The target is Peptidase M23 from Corynebacterium.

Target sequence: MITFDEAVEKVFHHRGPLAGAAETETHWLFSASRPDNSIGPTLVNRETGEIEQYDTNPKNWRPVLKQFRAQEPKQMPIPEEFYEEPEHIKAP

Starting minibinder sequence: GNPPEVLSEEEVDEIVERLIRIAYEILRPDGYSEERIRRLLFERRDYFPPELIREIYARAQYLFEKGEYDKLRNFLKSILEFVEEMQ

Predicted complex (target, then binder):
């Protein structure tokens, strides 16, 4: 089992700067700050610490999104040193 | 400045509205009404974590700006079909 801070660092090295995260009992889901043509969820398993990278096919997201929704995820702020504001997708 | 602590509901709603405008522009020739797109994307926005909504919009906007309309159409259809199947 790893901490959120450890997961943030792992995903930062995997995806670069981060814009947000959500936490459930079993996983974290992260969003990257920079455009990624391979859009799909990036998750970390909280028990194993392994990154679970999905592709852009939503049929492959179905089991993980159903589980995530059922576990009432909460948003987690990204620590400042790993955060970058995503200008082109920022709300007004 | 300090990063936002989390996305507000208003920020998520605005991102979804922007996504709907792109989706209607791209999918209108395929027979999608704005009402159907809104029902699938806005009324069911809780199907996606806010962080994923942000990335879906970012990809849609990127493809739209680059003129990759066939890729964008296929991506948007996949998203809408996913929402329809989860209902």
């Amino acid at each position: 089992m790893i901490t959120f801070d450890e997961a943030v660092e792992k995903v930062f090295h995997h995806r670069g700067p981060l814009a947000g995260a959500a936490e459930t009992e079993t996983h974290w889901l992260f969003s990257a700050s920079r455009p990624d043509n391979s859009i799909g969820p990036t998750l970390v398993n909280r028990e194993t610490g392994e990154i679970e990278q999905y592709d852009t096919n939503p049929k492959n997201w179905r089991p993980v999104l159903k589980q995530f929704r059922a576990q009432e995820p909460k948003q987690m702020p990204i620590p400042e040193e790993f955060y970058e504001e995503p200008e082109h997708i920022k709300a007004p | 400045g300090n990063p936002p602590e989390v996305l507000s509901e208003e920020e998520v709603d605005e991102i979804v509205e922007r996504l709907i405008r792109i989706a209607y522009e791209i999918l209108r020739p395929d027979g999608y009404s704005e009402e159907r797109i809104r029902r699938l994307l806005f009324e069911r926005r809780d199907y996606f974590p806010p962080e994923l909504i942000r990335e879906i919009y970012a990809r849609a906007q990127y493809l739209f700006e680059k003129g990759e309309y066939d890729k964008l159409r296929n991506f948007l259809k996949s998203i809408l079909e996913f929402v329809e199947e989860m209902q």

Every structure and outcome here is a computed view of the interface, and none was measured in a lab.

## Mutant 1: Tyr47→Ser

Swapping the binder's Tyr47 for serine lowers predicted affinity. The tyrosine, in helix 2, rests against the target's Arg69, which the much shorter serine hardly reaches. The neighbouring binder residues Phe48 and Pro49 also lose touch with target Leu65, suggesting that the ring helps position this whole stretch. The starting design is kept.

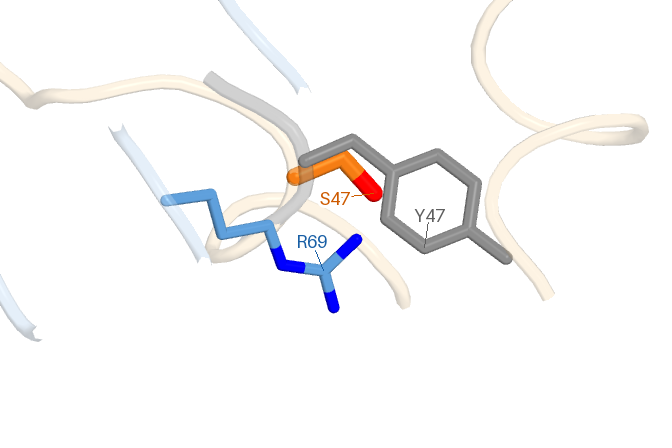
Tyr47→Ser beside target Arg69, with the old side chain in gray, the new one in orange and the target in blue. The close-ups each come from a single predicted structure, whose polar contacts are dashed; the text counts only contacts that most of the models share.

## Mutant 2: Leu52→Tyr

With Leu52→Tyr, the modelled interaction gets much weaker. From the binder's helix 3, leucine nestles against the target's Pro41, Trp61 and Leu65. The mutant cannot be placed reliably on the target, probably because this nonpolar patch has no room for a larger ring with a polar tip. Leucine stays.

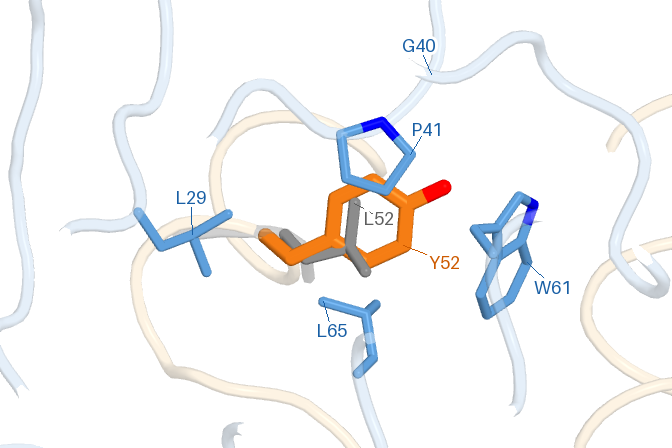
Leu52→Tyr among target Leu29, Gly40, Pro41, Trp61 and Leu65.

## Mutant 3: Arg59→Tyr and Ile79→Leu

Predicted affinity rises when Arg59→Tyr and Ile79→Leu are made together. In helix 3, tyrosine retains arginine's hydrogen bond to the backbone of target Asn37 and its contact with Thr56, and now also lies against the target's Ser38 and Ile39. A flat ring may cover this loop better than a flexible, charged chain.

In helix 4, Leu79 still meets target Pro58 but gives up Trp61. Elsewhere, binder Tyr62 gains target Pro35 and Asp36, and binder Phe75 gains Ile39. Neither swap can be credited alone, and both go forward in the best design so far.

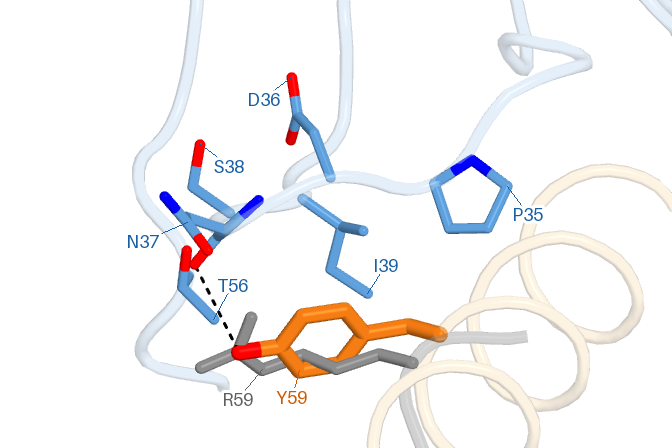
Arg59→Tyr with target Pro35 through Ile39 and Thr56.

## Mutant 4: Glu65→Asp

Glu65→Asp leaves predicted affinity about level. The glutamate in the binder's helix 3 has no lasting partner on the target, whereas aspartate touches target His88 and hydrogen-bonds to it. Such a bond may only repay the cost of displacing water. The swap is not kept.

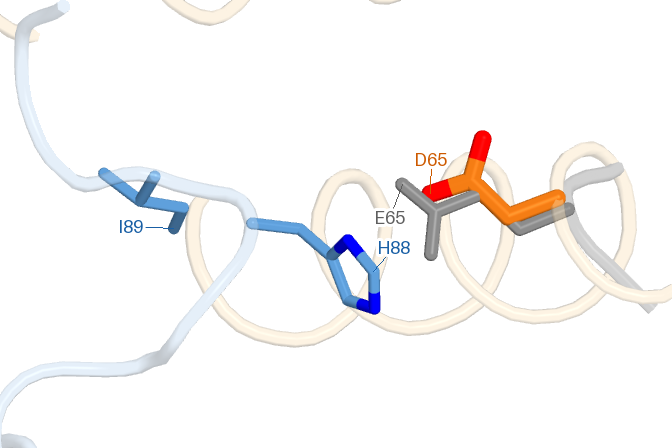
Glu65→Asp near target His88 and Ile89.

## Mutant 5: Asn2→Ile and Ile56→Glu

The pairing of Asn2→Ile with Ile56→Glu is expected to hurt badly, and is dropped. Beforehand, Asn2 in the binder's opening loop only grazes target Glu80, while Ile56 in helix 3 sits against target Trp61. Afterwards, no dependable bound arrangement emerges. Burying a charge against tryptophan is the likelier cause, although this mutant cannot separate the swaps.

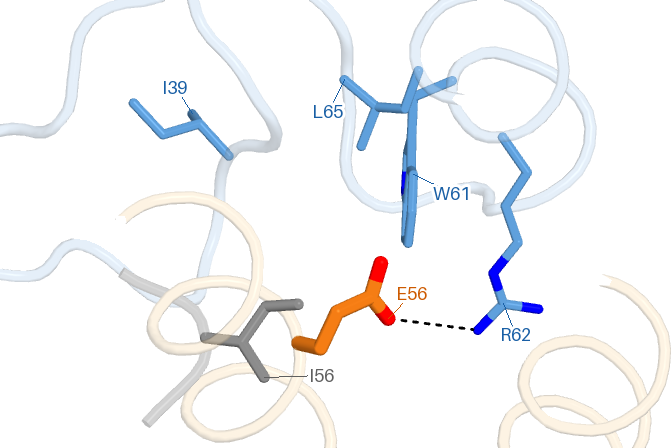
Ile56→Glu with target Ile39, Trp61, Arg62 and Leu65.

## Mutant 6: Ile22→Met and Leu79→Asp

Combining Ile22→Met and Leu79→Asp makes predicted affinity fall sharply. Ile22, in the binder's helix 1, has no regular contact with the target, while Leu79 leans on target Pro58. The mutant's placement is too uncertain to read contacts from. Charged aspartate is plausibly a poor partner for proline's nonpolar ring, though methionine could also disturb the binder's fold. Both are discarded.

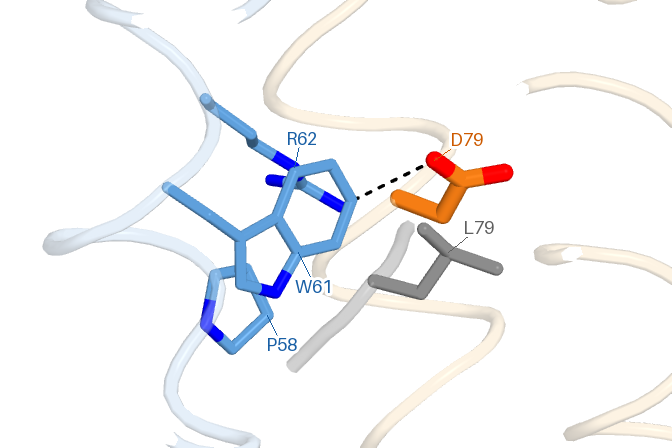
Leu79→Asp beside target Pro58, Trp61 and Arg62.

## Mutant 7: Tyr59→Val

Tyr59→Val weakens the modelled interaction. Valine loses the hydrogen bond to the backbone of target Asn37 and only brushes Ile39 and Thr56. The binder's Glu55 and Phe75 also let go of target Ile39, and contacts gained elsewhere do not compensate. Arginine and tyrosine both offer reach and a hydrogen-bond donor, which may be what valine lacks here. Tyrosine remains.

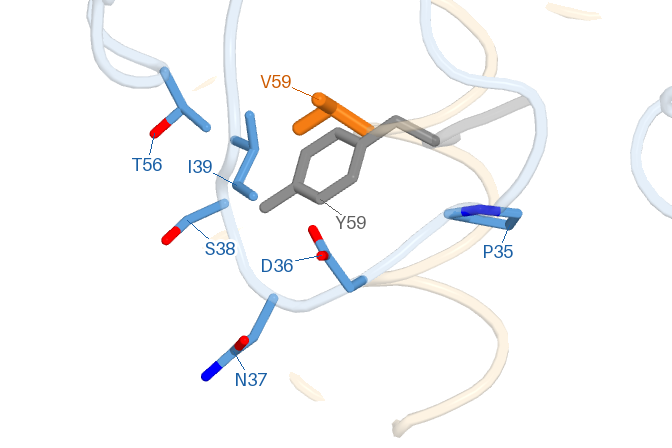
Tyr59→Val with target residues including Asn37, Ser38, Ile39 and Thr56.

## Mutant 8: Pro4→Glu and Glu55→Gln

Together, Pro4→Glu and Glu55→Gln make little difference to predicted affinity. Binder position 4 loses its contact with target Tyr83. In helix 3, glutamine gives up the salt bridge to target Arg15, but stays against Ser31 and hydrogen-bonds to the target backbone at Ile39 and Gly40. One kind of polar contact may be standing in for another. Neither swap is carried forward.

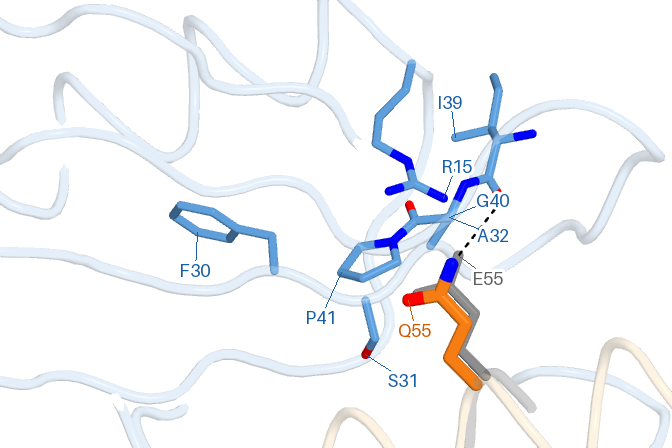
Glu55→Gln with target residues including Arg15, Ser31, Ile39 and Gly40.

## Mutant 9: Glu85→Val

Predicted affinity drops steeply with Glu85→Val, so glutamate is retained. This helix 4 residue forms a salt bridge with target Arg62 in the starting design, but only skims it in the best design so far. The mutant yields no trustworthy complex, and so light a contact does not explain the loss. Removing a charge near arginine, or valine's poor fit to helices, might contribute.

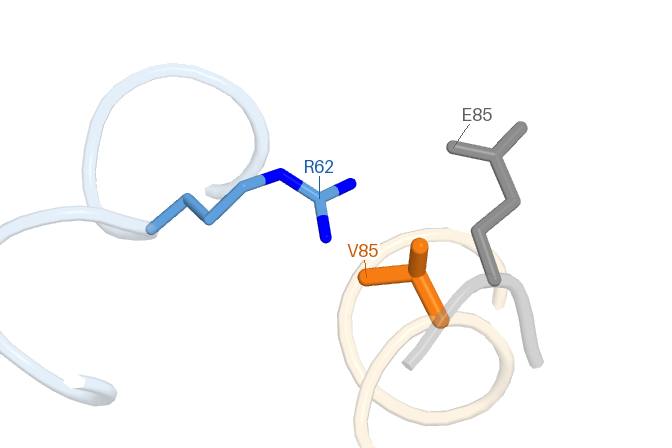
Glu85→Val near target Arg62, with the mutant laid onto the earlier design's pose.

## Mutant 10: Gln61→Arg

The modelled interaction is much the same after Gln61→Arg. Glutamine, in the binder's helix 3, makes no consistent contact, while the longer arginine reaches target His88. Binder Tyr59 also picks up target Asp36. These additions appear to be worth little, and the swap is set aside.

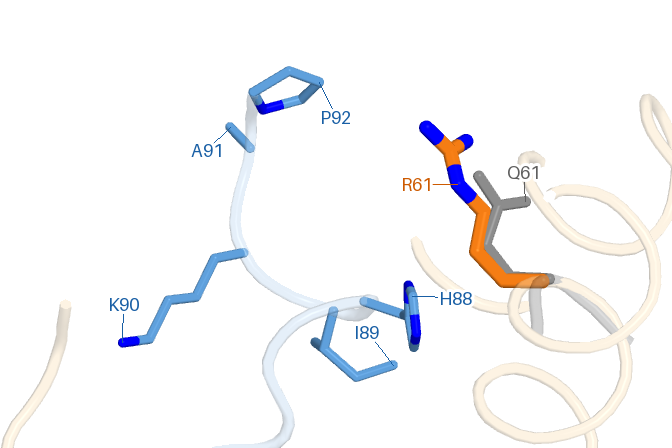
Gln61→Arg alongside target His88 through Pro92.

## Mutant 11: Gln61→Arg and Ser78→Asp

Gln61→Arg plus Ser78→Asp is expected neither to help nor to hurt. Arginine again meets target His88. In helix 4, aspartate stays against target Pro58 but lacks serine's hydrogen bond to target Asn57. Since Gln61→Arg is neutral alone, that bond looks dispensable. The best design so far is unchanged.

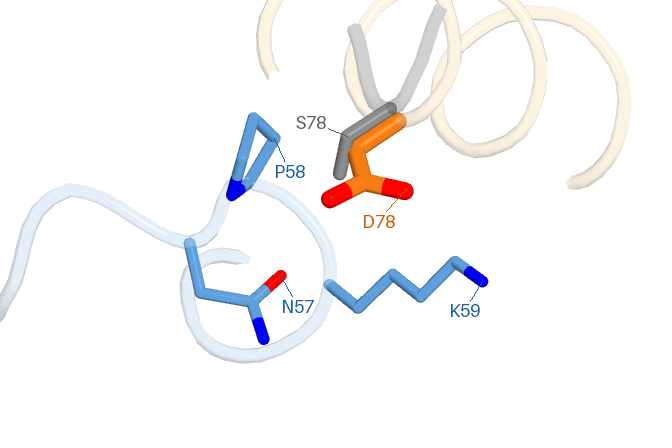
Ser78→Asp beside target Asn57, Pro58 and Lys59.

## Mutant 12: Phe82→Leu

Phe82→Leu makes the modelled interaction much stronger. From helix 4, both side chains touch the target's Pro58, Arg62 and Leu65, but leucine exchanges Lys59 for Trp61. Binder Glu81 now meets target Lys59, and binder Arg18 hydrogen-bonds to the backbone of target Lys90, while binder Ser78 loses its bond to Asn57.

A smaller side chain that is still nonpolar may settle more snugly against this target helix, letting the rest of the binder adjust. This mutant becomes the best design so far.

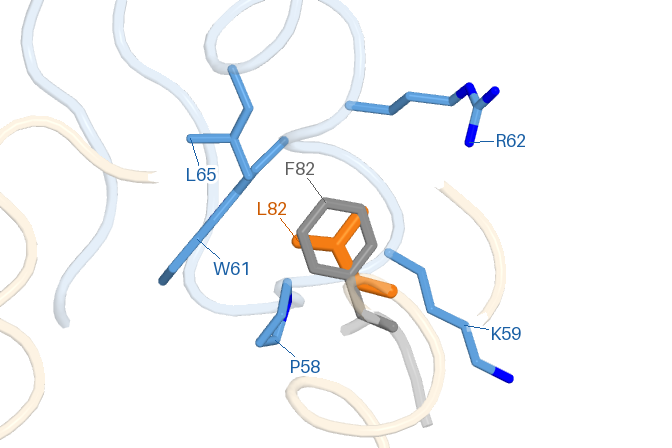
Phe82→Leu among target Pro58, Lys59, Trp61, Arg62 and Leu65.

## Mutant 13: Glu5→Val

With Glu5→Val, predicted affinity holds steady. Glutamate in the binder's opening loop has no settled partner, whereas valine lies against target Tyr83. Meanwhile, binder Val6 parts from target Pro77, and binder Glu65 loses a hydrogen bond it has by now formed with target His88. Gains and losses may cancel, and the swap is not adopted.

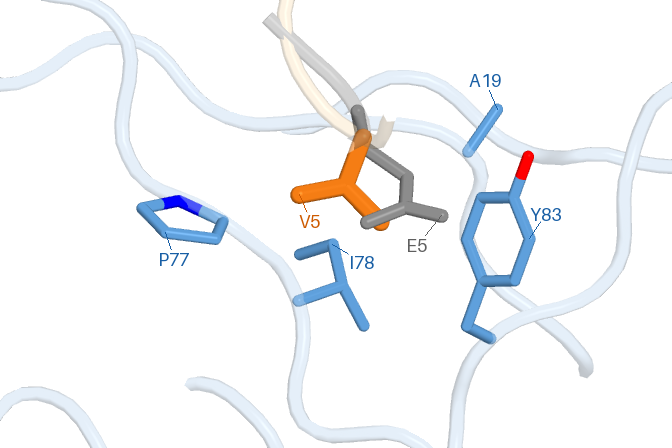
Glu5→Val near target Ala19, Pro77, Ile78 and Tyr83.

## Mutant 14: Ser78→Gln and Leu82→Glu

Making Ser78→Gln along with Leu82→Glu is expected to hurt. Glutamine keeps target Pro58 but not Lys59. Glutamate forms a salt bridge with target Arg62, as does binder Glu85, yet it forfeits leucine's contacts with target Trp61 and Leu65. Hydrogen bonds to the target's His88 and Lys90 disappear too. The salt bridges seem a poor trade for nonpolar packing, though neither swap is tested alone. Both are left behind.

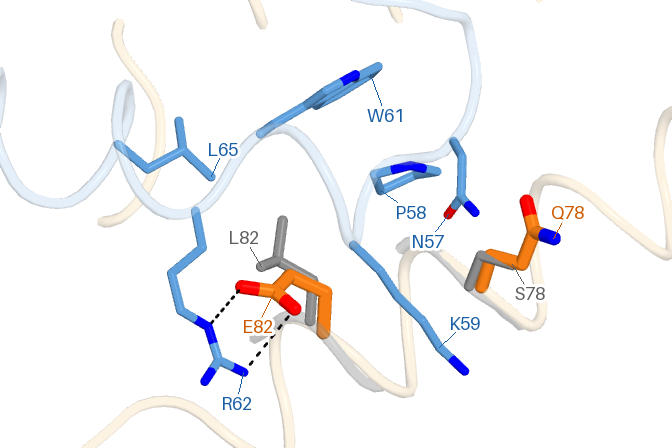
Leu82→Glu and Ser78→Gln with target residues including Pro58, Trp61, Arg62 and Leu65.

## Mutant 15: Asn2→Ile

On its own, Asn2→Ile has no clear effect on predicted affinity and is not kept. Asparagine at this stage glances off target Tyr83, and isoleucine finds no stable contact, although binder Glu5 gains target Pro77 and Ile78. This tolerance points to Ile56→Glu as the damaging swap in mutant 5, with the caveat that the surrounding design has since changed.

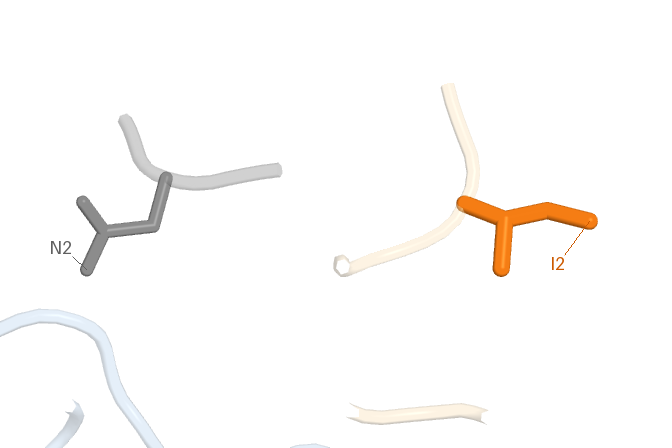
Asn2→Ile, with the old binder laid onto the new pose and no target residue close enough to draw.

## Mutant 16: Glu51→Pro

Glu51→Pro raises predicted affinity and is carried forward. Proline preserves glutamate's contacts with the target strand at Gly20, Ala21 and Ala22, while giving up Gln75, and its backbone gains a hydrogen bond to target Ser31. Proline often suits the first turn of a helix, as here in helix 3, and its compact ring may match these small target residues. The gain comes despite losses elsewhere, including binder Arg18's bond to target Lys90 and binder Leu82's contact with target Trp61.

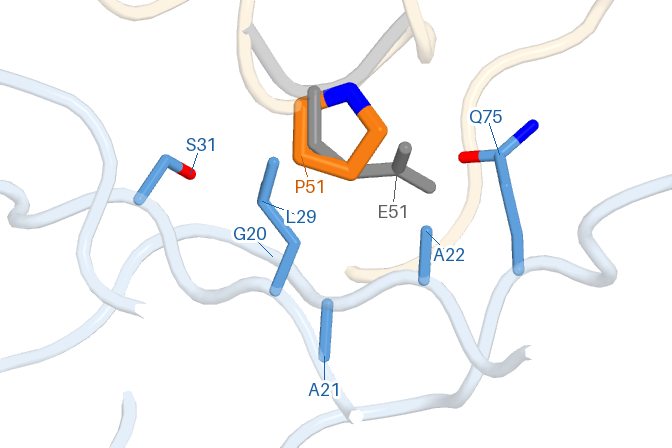
Glu51→Pro with target Gly20, Ala21, Ala22, Leu29, Ser31 and Gln75.

## The best design overall

Mutant 16 is the overall best, carrying Glu51→Pro, Arg59→Tyr, Ile79→Leu and Phe82→Leu. Its predicted affinity is far above that of the starting design, and its interface is modelled with confidence.

Final sequence: GNPPEVLSEEEVDEIVERLIRIAYEILRPDGYSEERIRRLLFERRDYFPPPLIREIYAYAQYLFEKGEYDKLRNFLKSLLELVEEMQ

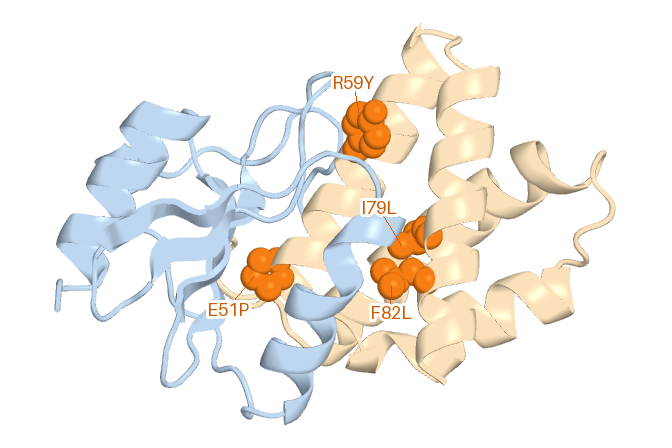
The whole final complex, with the target in pale blue, the binder in pale orange and the side chains that differ from the start as orange spheres.

## What this target wants from a binder

The predictions favor medium-sized nonpolar side chains facing the target's Pro41, Pro58, Trp61 and Leu65. The binder supplies Leu52 and Ile56 from helix 3, and Leu79 and Leu82 from helix 4. Leucine fares far better than tyrosine at 52 or phenylalanine at 82.

Around this core, they favor proline at binder position 51 against the target's Gly20 to Ala22, and tyrosine at 47 against target Arg69. Position 59 seems to need a long side chain such as tyrosine to reach target Ile39 and Thr56. Binder Glu85 is worth keeping, although its contacts do not show why. Binder Glu55 pairs with target Arg15, but glutamine appears acceptable there.

The predictions argue against enlarging the core leucines into aromatic rings, shortening the tyrosines at 47 and 59, or putting acidic residues at binder positions 56, 79 and 82, though that last warning rests on double swaps. The swaps tried in the binder's opening loop and opposite target His88 offer no expected gain, so the fit of the nonpolar core appears to matter more than extra contacts around it.